The target is an EthD family reductase from Candidatus Bathyarchaeota, and the sequence shown may be just one domain of it. The binding site spans a lysine-rich helical stretch, a neighbouring strand and nearby loops, with hydrophobic side chains lying among the charges.

Target sequence: MPTVFVLSKLRPGVDPKKYEKWVQEYDYPTSKKLKSIIHYRAYKVKGALEGEPEYSYIEHIYVTDIEEYKKDLSTSVAKELLKQWSSFIGEAKVLFTEVIE

Starting nanobody: QVQLQESGGGLVQAGGSLRLSCAASGRTYGINAMGWFRQAPGKEREFVTAIQLISDDTNYADSVKGRFTISRDNAKNTAYLQMNSLKPEDTAVYYCAGGGFLLDDDEGDVRYWGQGTQVTVSS

Co-folded model of the target and the binder:
């Protein structure tokens, strides 16, 4: 099953509580409108085994197909979502993966 | 950090063509959109075009639609701007921009700027 992981951290000065509220109230409901997304959950990083974690959030996105996911990103719904998301996020790394069965 | 290096600017007659390149180097995985802005003398910098690096979706300012084409080579971390049917009003310094996810006429998503390359279109 194709899976997208997004590792991210906030822009300097962004309140984590405001971002997390936006995730719950806008990001999750809006992501459900995207046909390629089977399941999506965001995770707050609480720490690392050693040192400070490099990223503060991990998004775990199960998709029907990577190419269908890329097409969804071009829709007006996804563009608005990404614009708002980008206002909170300073750096992100997007990984395309598949499950090792 | 990320560095953006533009190339391909120069002098061209009206009706001519130029191809700009922007190579990104350094820790580039934080850039998911690339594009160009331009600034003519005495004017504010304006959006020209961008490409979303995940979806390949493109966006163009109305003034360049049909004449300019943005593309990219992901293996080289490079974006290209093909500029055709150039007009004197296209004369400007062209700045490559690297953005978080979506570049548009709002510079708020720009994370990195290039140094600029001069494009001059003579009549």
């Amino acid at each position: 099953m194709p899976t997208v992981f997004v590792l991210s951290k906030l822009r300097p000065g962004v309140d984590p509580k405001k971002y997390e509220k936006w995730v719950q109230e806008y990001d999750y409901p809006t992501s459900k409108k995207l046909k390629s997304i089977i399941h999506y959950r965001a995770y707050k990083v609480k720490g690392a085994l050693e040192g400070e974690p490099e990223y503060s959030y991990i998004e775990h996105i199960y998709v029907t197909d990577i190419e269908e996911y890329k097409k969804d990103l071009s829709t007006s719904v996804a563009k608005e979502l990404l614009k708002q998301w980008s206002s909170f996020i300073g750096e992100a790394k997007v990984l395309f993966t598949e499950v090792i069965e | 950090q990320v560095q953006l290096q533009e190339s391909g600017g120069g002098l061209v007659q009206a009706g001519g063509s130029l191809r700009l390149s922007c190579a990104a180097s350094g820790r580039t995985y934080g850039i998911n959109a690339m594009g160009w802005f331009r600034q003519a003398p005495g004017k504010e910098r304006e959006f020209v075009t961008a490409i979303q690096l995940i979806s390949d979706d493109t966006n163009y300012a109305d003034s360049v639609k049909g004449r300019f084409t943005i593309s990219r080579d992901n293996a080289k971390n490079t974006a290209y701007l093909q500029m055709n049917s150039l007009k004197p009003e296209d004369t400007a310094v062209y700045y490559c921009a690297g953005g978080g996810f979506l570049l548009d006429d709002d510079e708020g998503d720009v994370r990195y700027w290039g140094q600029g390359t001069q494009v001059t279109v003579s009549s």

Residues are numbered sequentially along each chain, not by an antibody scheme. Every structure and effect here is a computed prediction, and none has been checked by experiment. Each trial mutates the nanobody that is best so far, called the parent.

## Trial 1

In the parent, G30 grazes target E91 and A92, I54 packs against target L73 and V94, and D109 forms a salt bridge with target R11 and a hydrogen bond to S86. What do G30D, I54L and D109G do?

Result: The variant comes out behind in the prediction, with no reliable pose. Glycine cannot keep the side-chain bonds of D109, and D30 may be repelled by target E91, but the causes cannot be separated.

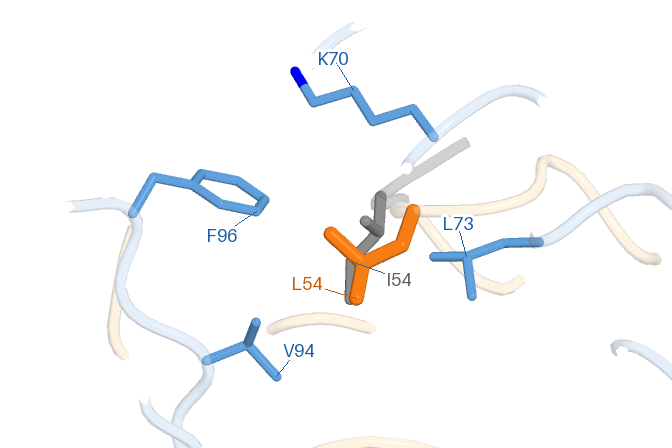
I54L beside target K70, L73, V94 and F96, with the old side chain gray, the new one orange and target residues blue. In every panel, a dashed line is a polar contact in that particular model; the text follows the consensus of the predictions, so the two can differ.

## Trial 2

Binder Y29 hydrogen-bonds to target E54 and rests on K93, while N32 brushes target A92 and V94. R111 bonds to the target backbone at S86, I89 and G90, despite the like charge of R11 nearby. How do Y29H, N32D and R111A fare?

Result: The predicted effect is negative, and the placement becomes uncertain. Alanine removes a possible repulsion but also the arginine's hydrogen bonds, which may matter more.

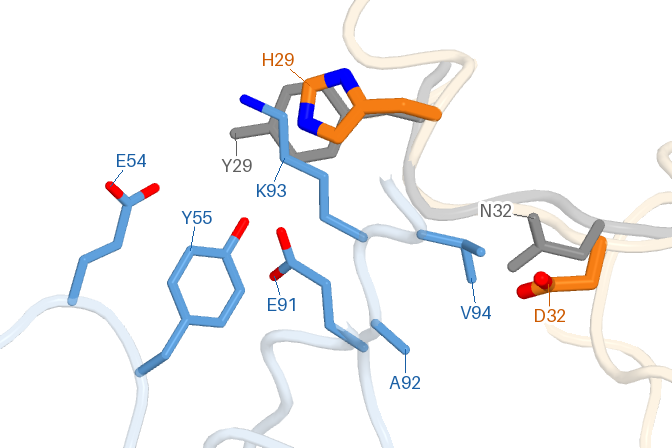
Y29H and N32D overlaid on the parent's pose, near target E54, E91, A92 and K93.

## Trial 3

Binder Y29 contacts target E54 and K93, and F101 in CDR3 packs against target L82, W85 and V94. What follows from Y29S with F101Y?

Result: The pair comes out ahead in the prediction and becomes the parent. The pose shifts. S29 hydrogen-bonds to target E91, lies against K93 and makes a backbone-to-backbone bond with A92, while Y101 packs on target L82 and K83.

Binder Q52 gains target L82, I54 trades L73 for W85, and R27 nears the like-charged K9. Binder G108 and D109 lose their bonds to target R11. A small serine may let CDR1 approach the strand, and tyrosine's hydroxyl may suit a more polar spot, though neither mutation is tested alone.

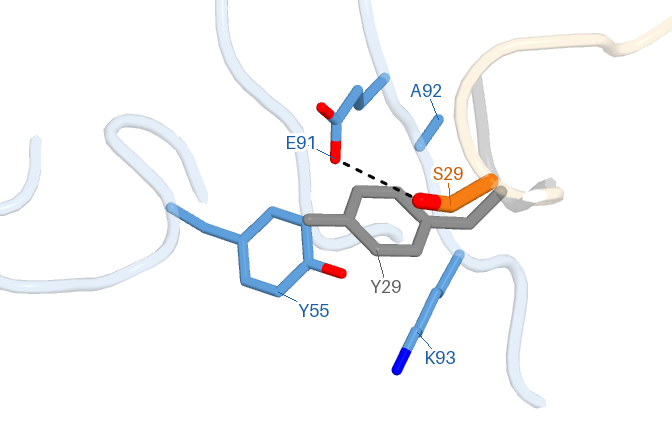
Y29S with the two designs superimposed, beside target Y55, E91, A92 and K93.

## Trial 4

Binder R27 now forms salt bridges with target E54 and E91, close to K9. G30 skims target G90 and E91, and S55 sits against target L73. Where do R27K, G30E and S55F lead?

Result: The variant falls far behind in the prediction and has no dependable pose. Lysine keeps the charge but not arginine's bonding geometry, E30 could repel target E91, and F55 may be too bulky.

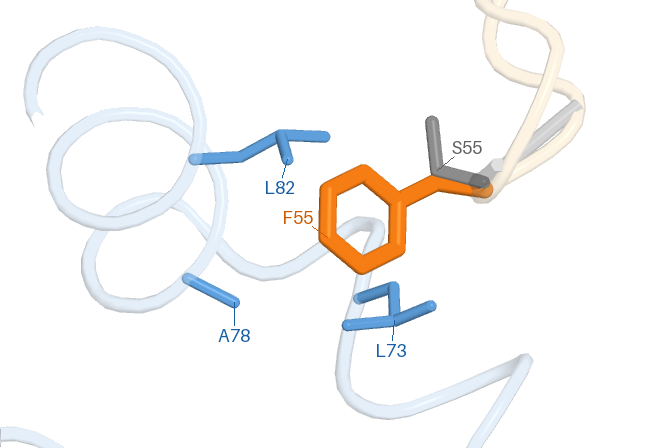
S55F overlaid on the parent's pose, near target L73, A78 and L82.

## Trial 5

In CDR2, D56 has no lasting target contact, while D57 pairs with target K79. What is the effect of D56G and D57E?

Result: It is strongly negative in the prediction, with no clear placement. Glutamate's extra carbon may misalign the salt bridge, or glycine may loosen the loop.

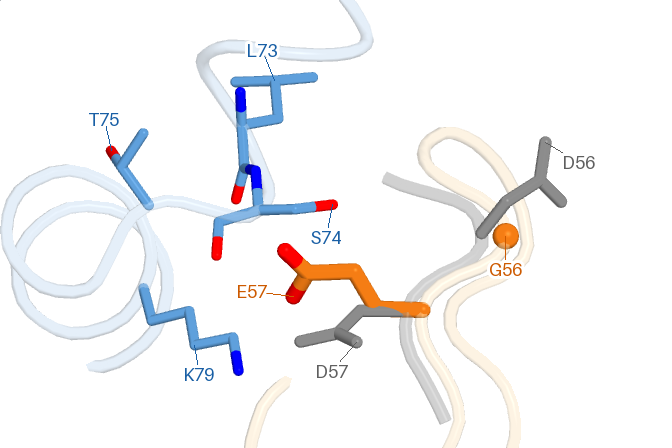
D56G and D57E overlaid on the parent's pose, near target S74, T75 and K79.

## Trial 6

Binder G30 lightly touches target G90 and E91, Q52 leans on target L82, and S55 on L73. How does the design respond to G30N, Q52V and S55I?

Result: It comes out far behind, and the prediction settles on no pose. Valine and isoleucine suit leucines chemically, but their branching near the backbone may fit CDR2 poorly.

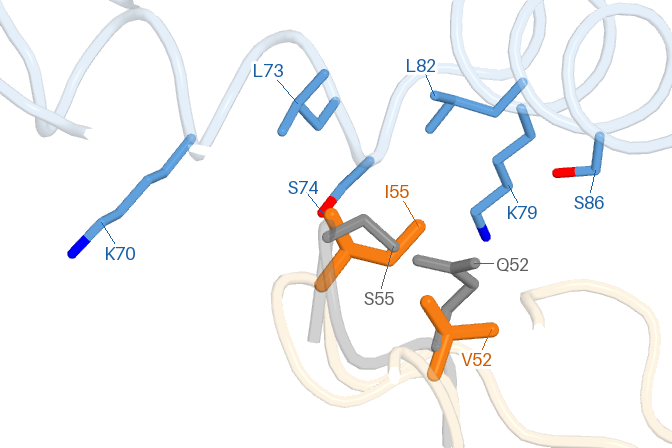
Q52V and S55I among target L73, S74, K79 and L82.

## Trial 7

Binder R27 pairs with target E54 and E91, and R111 bonds to the target backbone at S86, I89 and G90. Each also lies near a positive target residue. What happens with R27S and R111M?

Result: The predicted effect is large and negative, leaving no trustworthy pose. Serine cannot form salt bridges and methionine's side chain cannot donate hydrogen bonds, losses that probably outweigh any relief from repulsion.

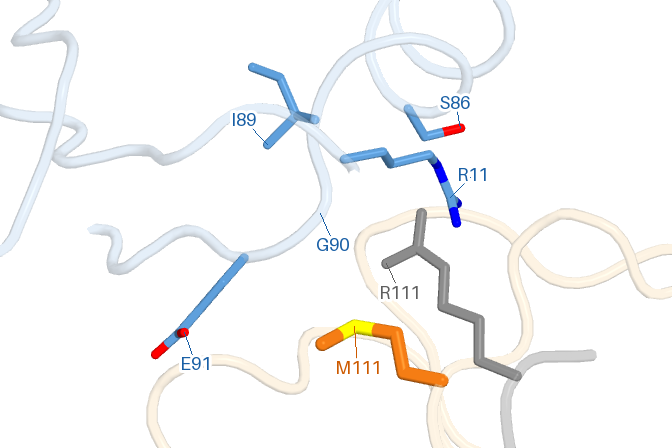
R111M beside target R11, S86, I89 and G90.

## Trial 8

Binder G30 grazes target G90 and E91, D57 pairs with target K79, and E107 makes no consistent contact. How do G30S, D57E and E107L compare with the parent?

Result: They come out far behind in the prediction, without a reliable pose. D57E is shared with trial 5, which casts suspicion on the longer acid without isolating it.

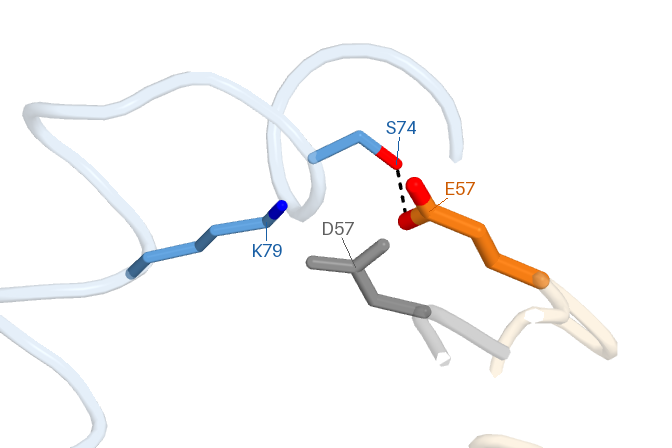
D57E beside target S74 and K79.

## Trial 9

Binder S29 bonds to target E91 and the A92 backbone and touches K93, while G30 skims target G90 and E91. What do S29W and G30Y bring?

Result: A strongly negative predicted effect, with the placement unresolved. Two adjacent large rings may keep CDR1 from lying close to the strand.

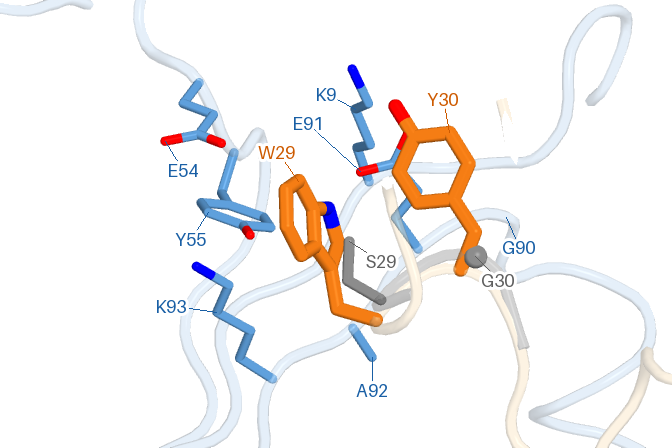
S29W and G30Y overlaid on the parent's pose, near target G90, E91, A92 and K93.

## Trial 10

Binder S29 engages target E91, A92 and K93, D57 pairs with target K79, and Y101 packs on target L82 and K83. What comes of S29V, D57E and Y101F?

Result: The prediction puts the variant far behind and finds no convincing pose. Valine lacks the hydroxyl available for bonding to target E91, but D57E and the loss of tyrosine's hydroxyl could also contribute.

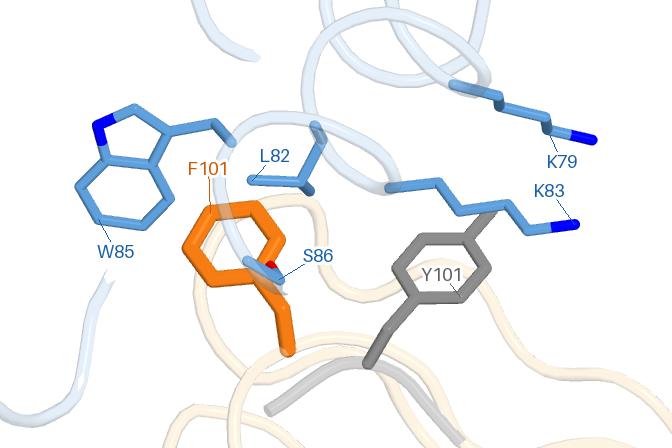
Y101F overlaid on the parent's pose, near target K79, L82, K83 and W85.

## Trial 11

Binder S29 hydrogen-bonds to target E91 and A92 and touches K93, and Y101 lies against target L82 and K83. How do S29F and Y101F perform?

Result: The predicted effect is strongly negative, and the pose shifts. F29 keeps only the packing on target K93, and F101 moves to target W85. Binder R27 loses its bridge to target E91, and Q52 leaves L82.

New contacts, from binder N32 to the target A92 backbone, L102 to K83 and G108 to R11, apparently do not compensate. This nearly reverses trial 3, supporting serine and tyrosine as a pair.

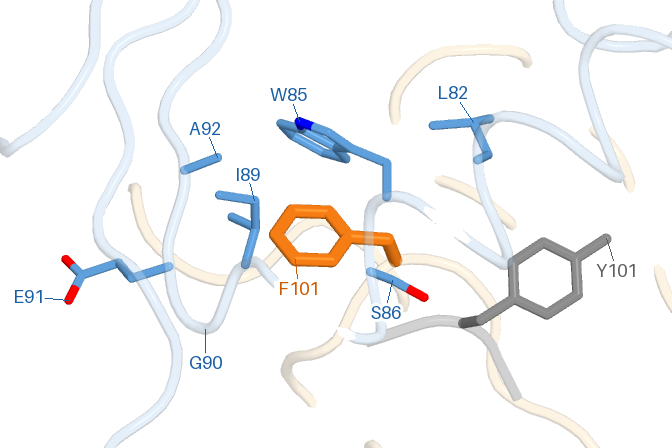
Y101F beside target L82, W85, S86 and I89.

## Trial 12

Binder R27 pairs with target E54 and E91, G30 brushes target G90 and E91, and Y101 rests on target L82 and K83. What do R27A, G30R and Y101F do together?

Result: They come out far behind in the prediction, with no firm placement. An arginine at 30 may be unable to replace the bridges from 27, and Y101F again clouds the cause.

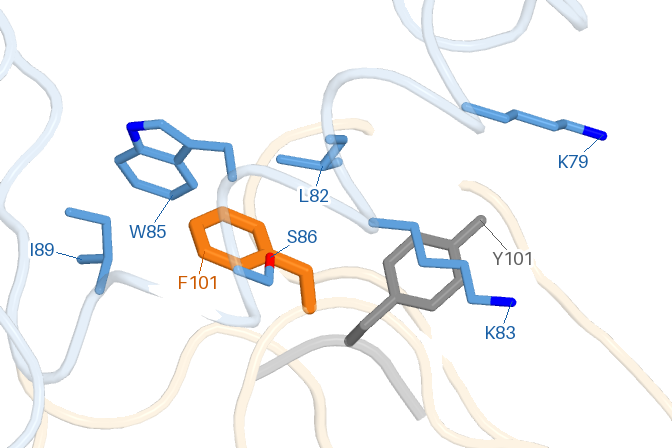
Y101F overlaid on the parent's pose, near target L82, K83, W85 and I89.

## Trial 13

Binder D57 and D104 form salt bridges with target K79 and K83 respectively, and R111 bonds to the target backbone at S86, I89 and G90. What is the outcome of D57Q, D104Q and R111H?

Result: The predicted effect is heavily negative, and no dependable pose emerges. Glutamines give up the charges that complement the lysine-rich helix, and histidine probably lacks arginine's reach.

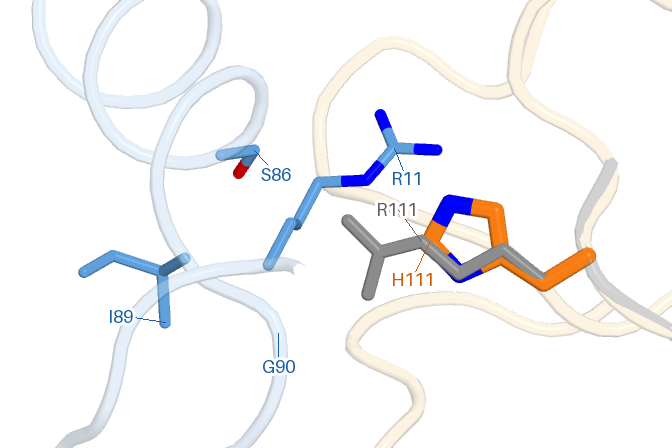
R111H overlaid on the parent's pose, near target R11, S86, I89 and G90.

## Trial 14

Binder I54 packs against target W85 and V94, while R111 bonds to the target backbone near R11. Where do I54K and R111K leave the design?

Result: Far behind in the prediction, with an uncertain pose. K54 would bring a charge into a hydrophobic patch, and K111 may fail to span the backbone oxygens as arginine's forked tip can.

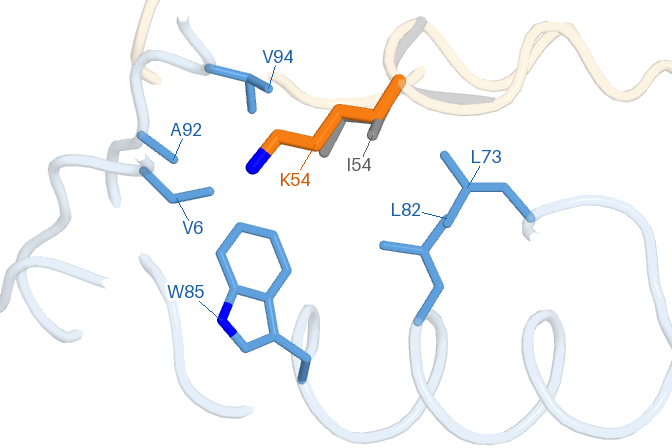
I54K overlaid on the parent's pose, near target L73, L82, W85 and V94.

## Trial 15

Binder G30 grazes target G90 and E91, N32 only brushes target W85 and A92, and G99 has no lasting contact. What follows from G30S, N32F and G99A?

Result: The variant comes out ahead in the prediction, and all three mutations pass into the new parent. F32 packs against target W85, I89, E91 and A92, while S30 stays peripheral and A99 makes no stable contact. Binder R27 loses its bridge to target E54, Q52 leaves L82, and G100 loses a backbone bond to S86.

The aromatic ring filling a largely hydrophobic patch is the likeliest explanation, although it is not isolated. G30S also appeared in trial 8, so serine is tolerated here but does not ensure a gain.

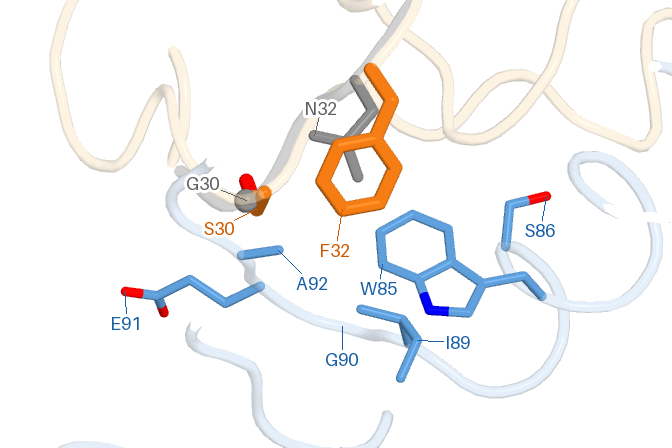
N32F and G30S beside target W85, I89, G90, E91 and A92.

## Trial 16

Binder S55 sits against target L73, and D104 pairs with target K83. How do S55A and D104Y fare?

Result: The predicted effect is strongly negative, with no reliable pose. As in trial 13, losing the acid opposite target K83 is a plausible cause, though serine's hydroxyl may matter too.

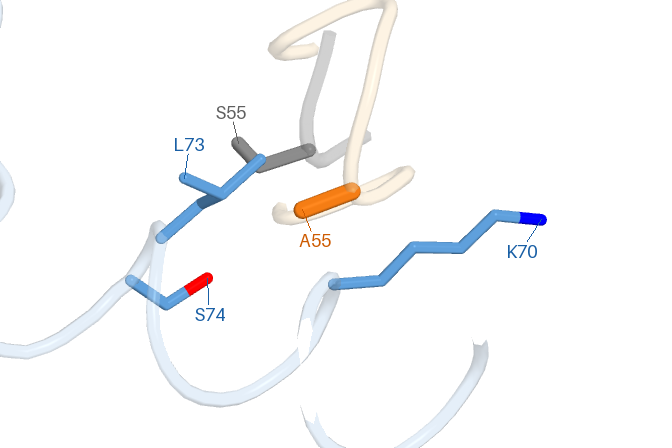
S55A beside target K70, L73 and S74.

## What the predictions favor

The best design is that of trial 15, carrying Y29S, G30S, N32F, G99A and F101Y. It comes out far ahead of the start in the prediction, and its modelled interface is moderately confident.

Final nanobody: QVQLQESGGGLVQAGGSLRLSCAASGRTSSIFAMGWFRQAPGKEREFVTAIQLISDDTNYADSVKGRFTISRDNAKNTAYLQMNSLKPEDTAVYYCAGAGYLLDDDEGDVRYWGQGTQVTVSS

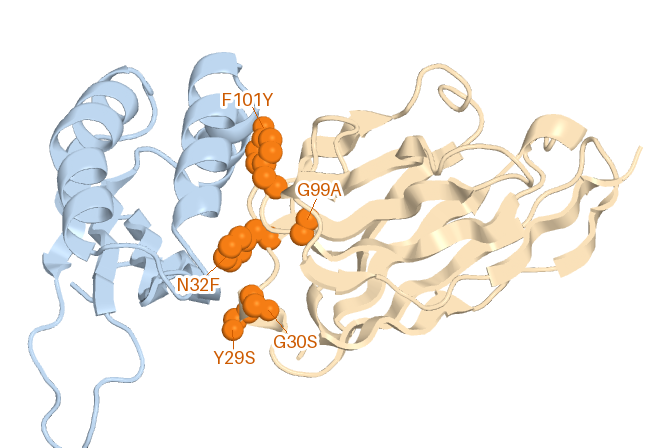
The final complex, with the target pale blue, the binder pale orange and the side chains that differ from the start as orange spheres.

Along the target strand, the predictions favor a small hydrogen-bonding residue at binder position 29, where serine engages E91 and the A92 backbone, with R27 also pairing with E91. The hydrophobic surface suits an aromatic F32 against target W85 and I89, and an aliphatic I54 against V94.

On the helical stretch, they favor aspartates at binder 57 and 104 opposite target K79 and K83, and a serine at 55 against L73. Binder Y101 packs on target L82 and K83 and hydrogen-bonds to the K79 backbone, while L103 rests on K79. Binder R111 bonds to the target backbone at S86 and I89, and appears worth keeping despite nearby R11.

The predictions discourage replacing either arginine, neutralizing those aspartates, lengthening D57, putting a charge at 54, or placing bulky side chains at 29, 30 or 55. Because every trial combines mutations, these preferences are inferences from recurring patterns and modelled contacts.